# Editing a nanobody against an enterococcal DUF1033 protein

The starting design is a 113-residue nanobody that sits across an aromatic loop of a DUF1033 family protein from an unclassified Enterococcus.

Target sequence: MMYQVIEMYGDNEPWWFFEGWKDDIIDSHQFNNLADALLFYNRKLLELKSTHEIHKEHVGYLNAFWDHDDDRWCEECEDFLQQYFGLLLLKDGQVINLISNDNAPGLIANSKKYRCCKINYENNAQ

Starting nanobody: QVQLQESGGGLVQPGGSLRLSCAASGTDLRNSALGWYRQAPGKERELVASINVIGGTKYAESVEGRFTISRDNVKNTLYLQMNSLKPEDTAMYYCRDNLRESWGQGTQVTVSS

Co-folded model of the target and the binder:
Amino acid sequence: MMYQVIEMYGDNEPWWFFEGWKDDIIDSHQFNNLADALLFYNRKLLELKSTHEIHKEHVGYLNAFWDHDDDRWCEECEDFLQQYFGLLLLKDGQVINLISNDNAPGLIANSKKYRCCKINYENNAQ
Amino acid sequence: QVQLQESGGGLVQPGGSLRLSCAASGTDLRNSALGWYRQAPGKERELVASINVIGGTKYAESVEGRFTISRDNVKNTLYLQMNSLKPEDTAMYYCRDNLRESWGQGTQVTVSS
């Protein structure tokens, strides 16, 4: 059994896992048991809550943090992209699902931002 | 080991509909984020639709309002309902487990007048 506490920073919240998402990992820690992983995770959670303006948390130990003025210009998008810090806990590479019955998926206002800046990331040979 | 198998492609007239399926083994699709991608001849592979871990969905502008991504957790299967198909939708369609970075082999969709 392997638990990972992962910190991310990039163009997307940590629950999408778009192509190349592992390149957005800025820190990762592995643990042999849940108790040690949760201790580390909760310490990081408090730290990130105290240092960022906005926090969105979802069941399964998935967190996004961001600040209104933390964006980057994307020439391909011709727009500024909001930047996100992510904190997540995985068990054996999987999200720990605590039985969510969320029936209100958000409509996304602009879907073309997904891959504009990372479209060739998996095609290293091209 | 994760295995993904697409089905449901074929030849269809413009304005028609198809439903693509992606059956998974070796993973539980409800614990992952999933996507449908397509690649037309001579073009880069592009994201068509995605469903995240918590059920949120995103669509490429070119298909929004026409295509619907969904997941059946009992059958462990991802779907793409494609309505009002256009010749521009002609491509090889792939499903992907985004978290595990696993791809299916693809299913061909051809929209021809």

Numbering runs sequentially along each chain, without an antibody scheme. Every structure and every change in binding here comes from prediction, not measurement.

The binder's A33, L47, N52, V53, K58, N98 and L99 gather around target W15, W16, F17, F18 and W21. Binder T27 and N31 hydrogen-bond to target Q94 and N97, respectively, while framework R45 forms a salt bridge with target E19. Each variant edits the best nanobody so far, called the reference, and is compared with it.

## N to R at position 31, I to V at 54, R to S at 96

Binder N31 bonds to target N97, while I54 and R96 rest against target H58 and E19. Predicted binding is much weaker. No reliable pose emerges, so the loss cannot be traced to one edit.

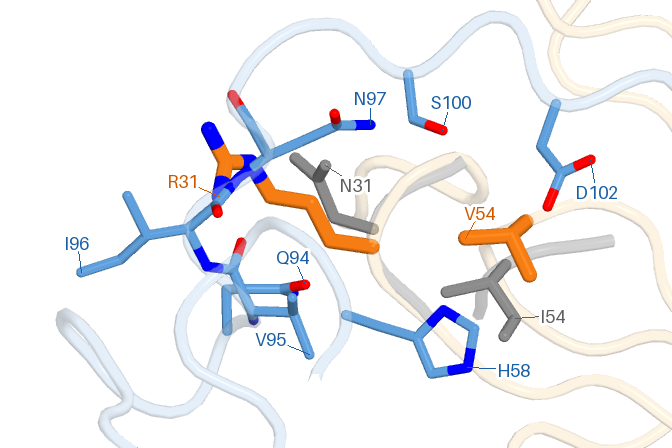
The edits at 31 and 54 are overlaid on the reference pose near target H58 and N97, with old side chains gray, new ones orange and target residues blue. The close-ups each come from a single predicted structure, whose polar contacts are dashed; the text counts only contacts that most of the models share.

## D to N at position 28, N to Y at 52, E to L at 101

Binder N52 lies against target W15 and W16; D28 only grazes target Q94, and E101 target G20 to K22. Predicted affinity decreases, and the placement is uncertain. Tyrosine may crowd the tryptophans, though its effect is not isolated.

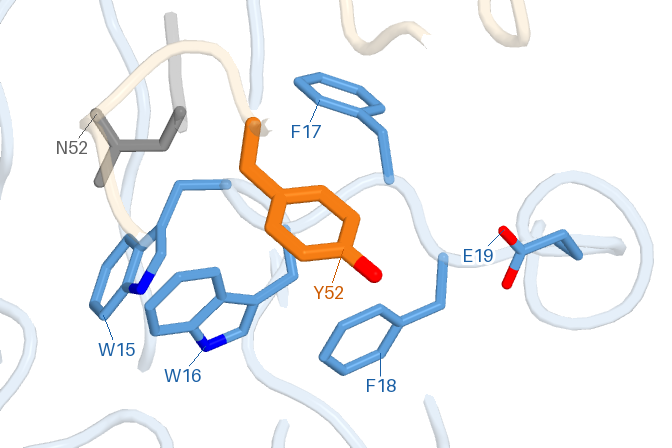
N to Y at position 52 is shown beside target W15, W16 and F17.

## S to G at position 50, G to K at 55, R to K at 96

Binder S50 brushes target W16 and F18, G55 has no steady partner, and R96 meets target E19. The combination weakens predicted binding, leaving no dependable contacts to explain why.

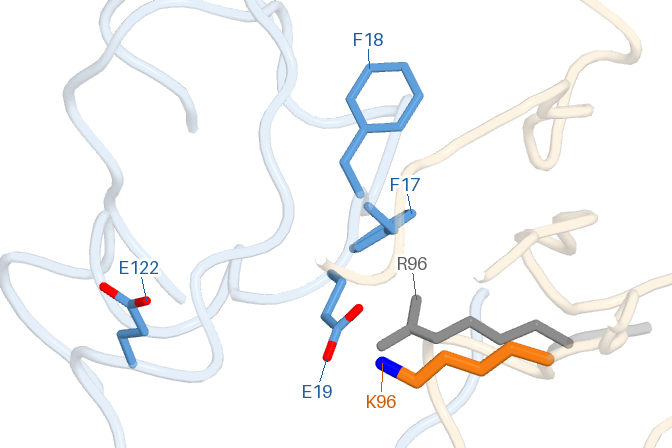
R to K at position 96 appears with target F17, F18 and E19.

## D to I at position 28

Binder D28 makes only glancing contact with target Q94. Predicted affinity is essentially unchanged, and the reference stays. The pose shifts, but isoleucine also just skims that glutamine, apparently finding little surface to bury.

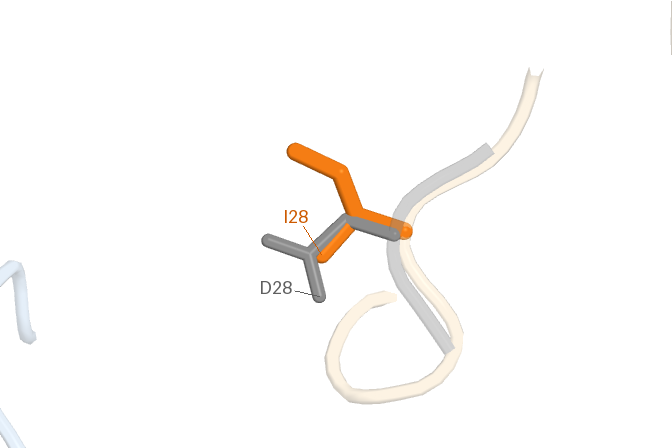
D to I at position 28 is shown with the old binder overlaid on the new pose.

## I to F at position 54, K to L at 58, R to N at 100

Binder I54 touches target H58, K58 lies on target W16 and Y114, and R100 meets target Q94. Predicted binding holds about level, and the edits are not kept.

In a shifted pose, F54 adds target W15, V59 and L62, L58 trades target Y114 for F18 and S111, and N100 hydrogen-bonds to target Q94. Binder V53 loses its backbone bond to target W15, so gains and losses may cancel.

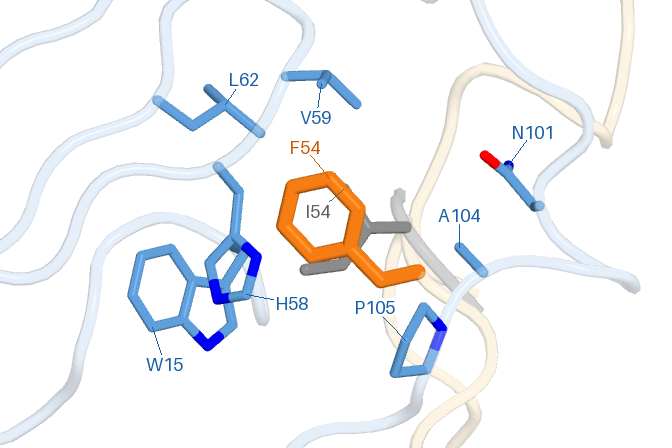
I to F at position 54 is drawn among target W15, H58, V59 and L62.

## S to T at position 50, K to Y at 58, E to Q at 101

Binder K58 contacts target W16 and Y114, whereas S50 and E101 are marginal to the interface. Predicted binding is weaker. Without a trustworthy pose, the change at 58 is only a suspect.

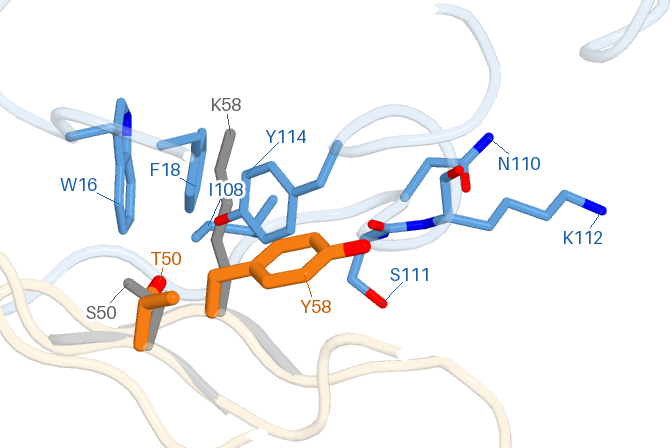
The edits at 50 and 58 are overlaid on the reference pose near target W16, F18 and Y114.

## L to Y at position 99

Binder L99 nestles among target F17, W21 and Q94, its backbone hydrogen-bonded to that tryptophan. Predicted affinity decreases sharply, and no clear pose remains. A site that suits leucine probably cannot accommodate a longer, rigid ring with a polar tip.

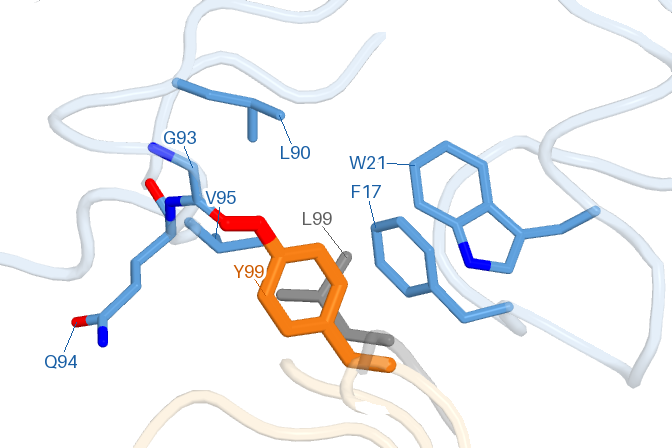
L to Y at position 99 appears with target F17, W21 and Q94.

## N to M at position 98

Binder N98 touches target F17 and hydrogen-bonds to the backbone of target W16, while its own backbone bonds to target W21. Predicted binding is stronger, and this variant becomes the reference.

The pose shifts, with M98 lying against target F17 and F18. Both hydrogen bonds go, as do the R45 salt bridge and R96 packing with target E19. Burying a flexible, nonpolar side chain against two aromatic rings seems to outweigh those losses.

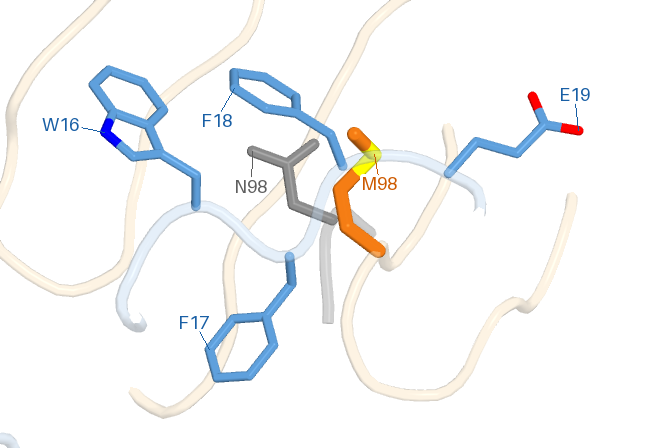
N to M at position 98 is shown against target W16 through E19.

## I to L at position 54

Binder I54 now contacts target W15 and H58. There is no appreciable change in predicted affinity, so isoleucine stays. Leucine keeps both partners despite a shift in pose, suggesting that either branching pattern fits.

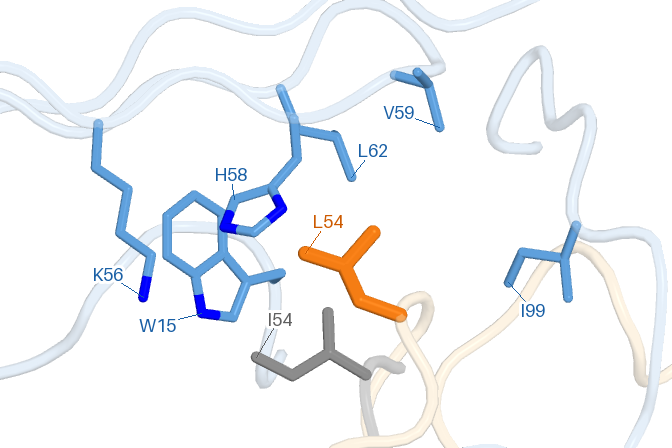
I to L at position 54 is drawn with target W15, H58 and L62.

## V to T at position 53, G to L at 55, R to K at 100

Binder V53 shares a backbone hydrogen bond with target W15 and lies against target W15, F17 and L62. G55 lacks a steady contact, and R100 touches target Q94. Predicted binding becomes far weaker, with no settled pose. Threonine's hydroxyl may suit this oily patch poorly, but the other edits could contribute.

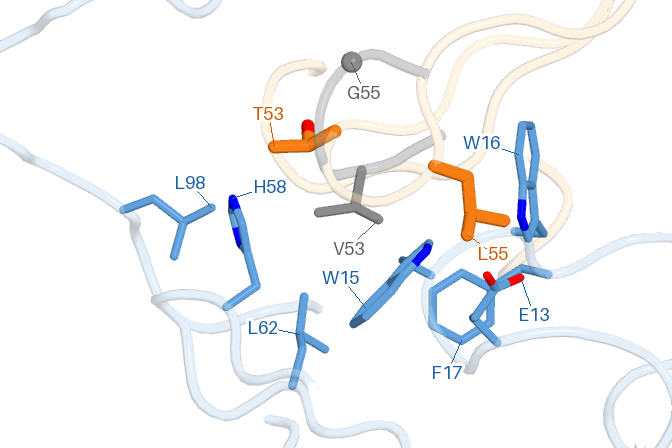
The edits at 53 and 55 are overlaid on the reference pose near target W15, F17 and L62.

## N to Q at position 31, G to E at 56, R to Y at 96

In this reference, binder N31 skims target Q94, V95 and L98, G56 grazes target W16, and R96 forms a salt bridge with target E19. Predicted affinity increases, and all three edits are carried forward.

Q31 rests on target V95 and makes a backbone-to-backbone hydrogen bond with it. E56 lies along target W16 and forms a salt bridge with target K56, while Y96 has no steady partner. The new contacts plausibly repay the lost charge pair, though no single edit can take the credit.

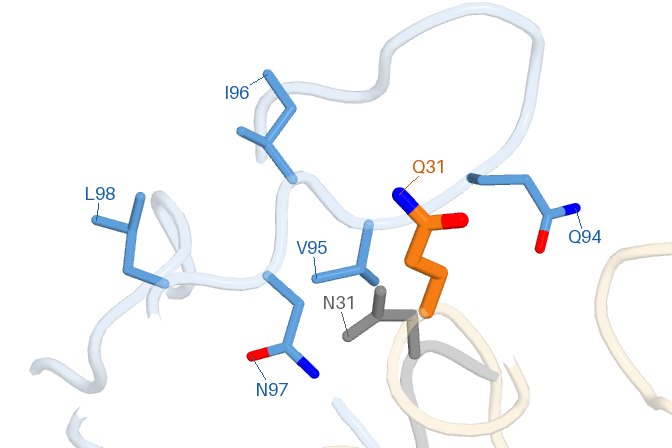
N to Q at position 31 appears beside target Q94 through L98.

## Q to N at position 31, N to D at 52, R to L at 100

Binder Q31 holds target V95, N52 touches target W15 and W16, and R100 meets target Q94. The result is much weaker predicted binding.

In the shifted pose, N31 keeps the backbone bond, L100 keeps its partner, and binder T27 and N31 regain their original hydrogen bonds. However, D52 and I54 lose target W15, and V53 loses both its bond to that residue and its contact with target F17. A charge beside the tryptophans may be the disturbance, although it is not tested alone.

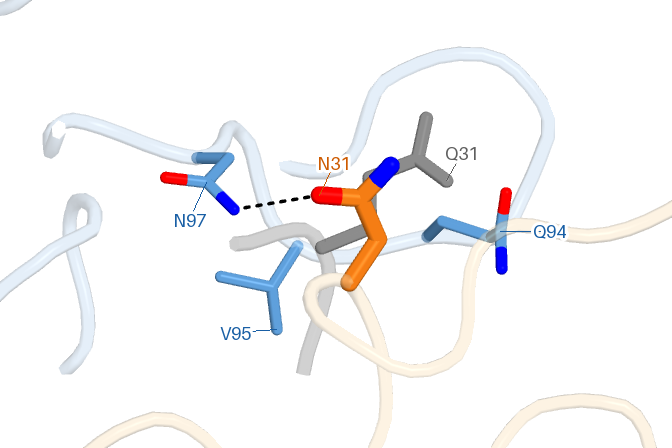
Q to N at position 31 is shown with target Q94, V95 and N97.

## S to G at position 32, A to V at 33, L to V at 99

Binder S32 brushes target Q94, A33 sits against target W16 and F17, and L99 contacts target F17, W21 and Q94. Predicted affinity decreases steeply, and the binder cannot be placed reliably. Crowding at 33 and lost reach at 99 are both possible causes.

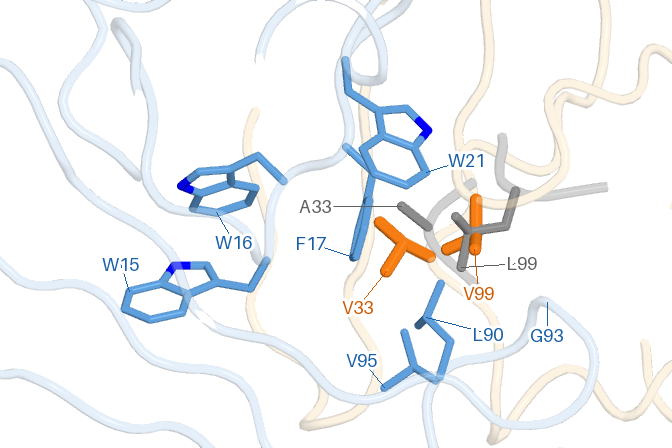
The valine edits at 33 and 99 are drawn with target W16, F17 and W21.

## V to G at position 53

Binder V53 bonds to the backbone of target W15 and touches target F17, L62 and V95. With glycine, predicted binding is weaker.

G53 makes no steady contact, and the pose moves. Q31 loses its bond to target V95 and I54 leaves target W15, although R100 gains a hydrogen bond to target Q94. Removing the side chain probably empties a hydrophobic site and loosens CDR2.

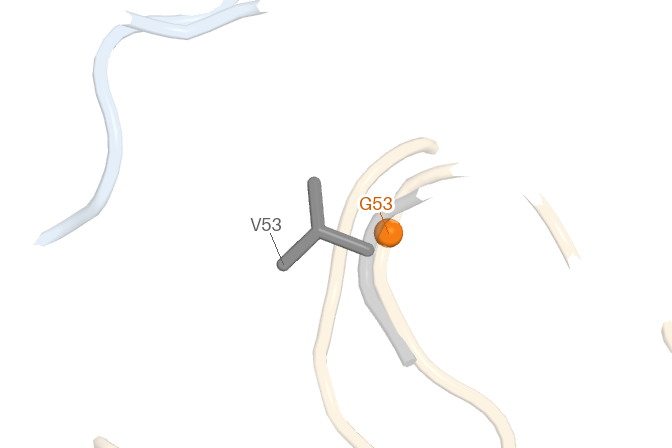
V to G at position 53 is shown with the old binder overlaid on the new pose.

## G to N at position 55

Binder G55 has no consistent target contact. Predicted binding is about as strong as before, and glycine is retained. The pose shifts, but asparagine scarcely reaches target N101, which suggests a peripheral position.

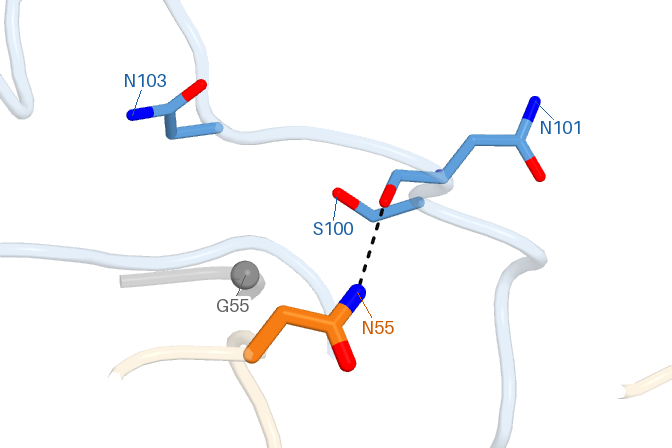
G to N at position 55 appears near target S100, N101 and N103.

## V to P at position 53

Binder V53 again starts with its backbone bond to target W15 and its side chain on target F17, L62 and V95. Predicted affinity increases, making this the reference.

P53 lies against target W15 and V95 without the backbone bond, and binder E56 gains a hydrogen bond to target W15. Proline, unlike glycine, keeps a nonpolar surface here, and its ring may hold CDR2 in a suitable shape.

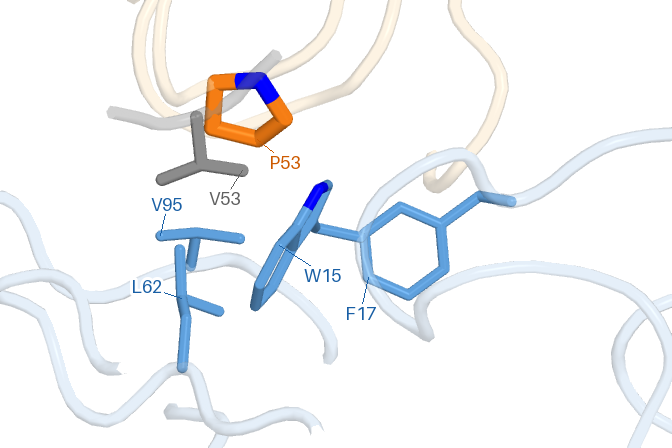
V to P at position 53 is drawn among target W15, F17, L62 and V95.

## D to V at position 28

Binder D28 now lightly touches target N97. Predicted binding weakens. V28 has no steady partner, and binder K58 loses a hydrogen bond to target N12. Yet R45 regains its salt bridge with target E19 and binder N73 bonds to target D102, so the contacts do not clearly explain the result.

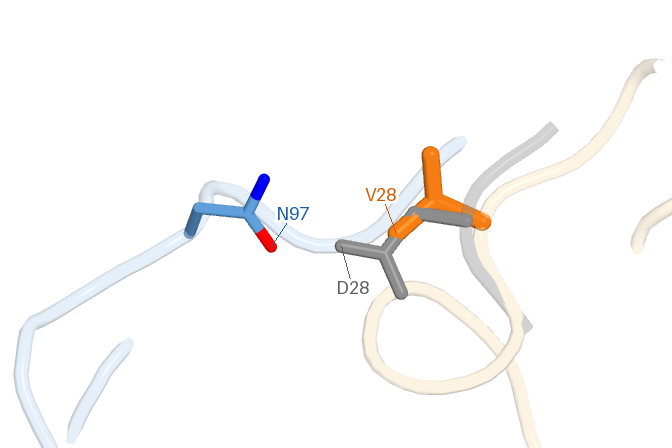
D to V at position 28 is shown with target N97.

## D to E at position 28, A to P at 33, R to T at 100

Binder D28 grazes target N97, A33 abuts target W16 and F17, and R100 both touches and hydrogen-bonds to target Q94. A large decrease in predicted affinity follows, with no reliable pose. Proline may distort the backbone beside the aromatic loop, but the three effects cannot be separated.

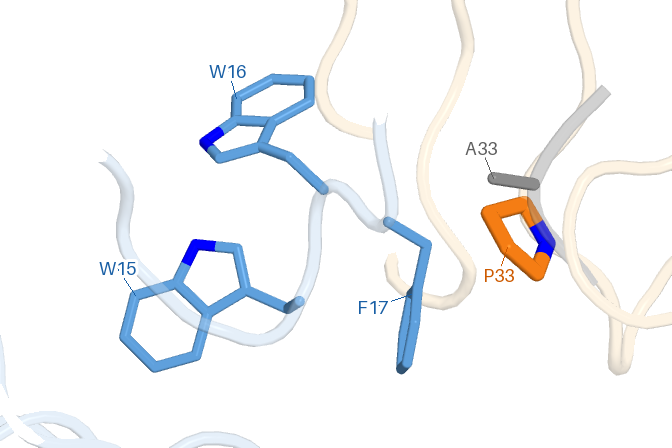
A to P at position 33 appears beside target W15, W16 and F17.

## D to E at position 28, I to N at 54, K to Q at 58

Binder D28 skims target N97, and I54 covers target W15, H58 and L62. K58 bonds to target N12 and lies across target W16, F18 and Y114. Predicted affinity decreases.

E28 has no steady contact. N54 keeps target H58 and bonds to the backbone of target V59 but leaves the other two partners, and Q58 retains only target W16. Binder E56 also loses its bond to target W15. Reduced coverage of the aromatic surface is a likely cause.

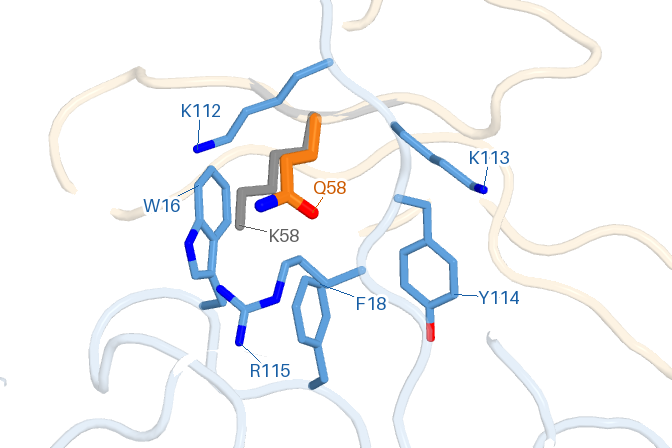
K to Q at position 58 is shown near target W16, F18 and Y114, with the old binder overlaid on the new pose.

## The final design and what the target favors

The best design is the variant that introduces P53, carrying Q31, E56, Y96 and M98 with it. Its predicted binding is much stronger than the starting design's, and its interface is modelled with confidence.

Final nanobody: QVQLQESGGGLVQPGGSLRLSCAASGTDLRQSALGWYRQAPGKERELVASINPIGETKYAESVEGRFTISRDNVKNTLYLQMNSLKPEDTAMYYCYDMLRESWGQGTQVTVSS

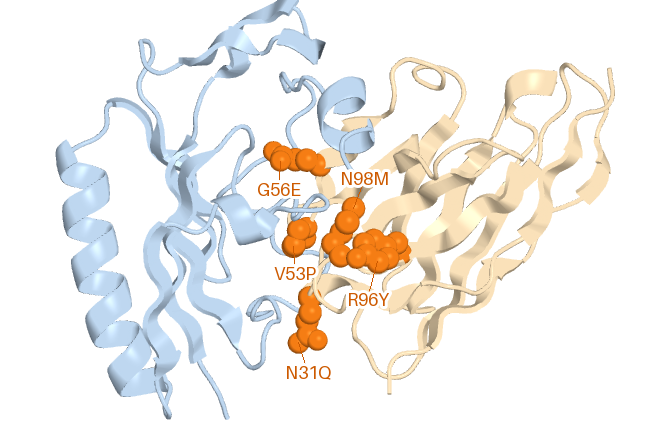
The whole final complex shows the target in pale blue and the binder in pale orange, with side chains that differ from the start as orange spheres.

The predictions favor close, largely nonpolar coverage of target W15 to F18 and W21. On the binder, that means flexible methionine at 98, leucine at 99 and compact, rigid proline at 53. L47, small A33 and neutral N52 complete the patch, though none is tested alone, and position 54 accepts either isoleucine or leucine.

Around this core, the favored design pairs Q31 with the backbone of target V95, acidic E56 with target K56 and W15, long K58 with target N12 and the nearby aromatics, and R100 with target Q94. The edits tried at 28 and 55 offer no predicted gain, and a salt bridge to target E19 appears dispensable.

The clearest things to avoid are tyrosine at 99, glycine at 53 and valine at 28. Combined edits also argue, less firmly, against larger residues at 33, bulk or charge at 52, and polar side chains at 53 and 54.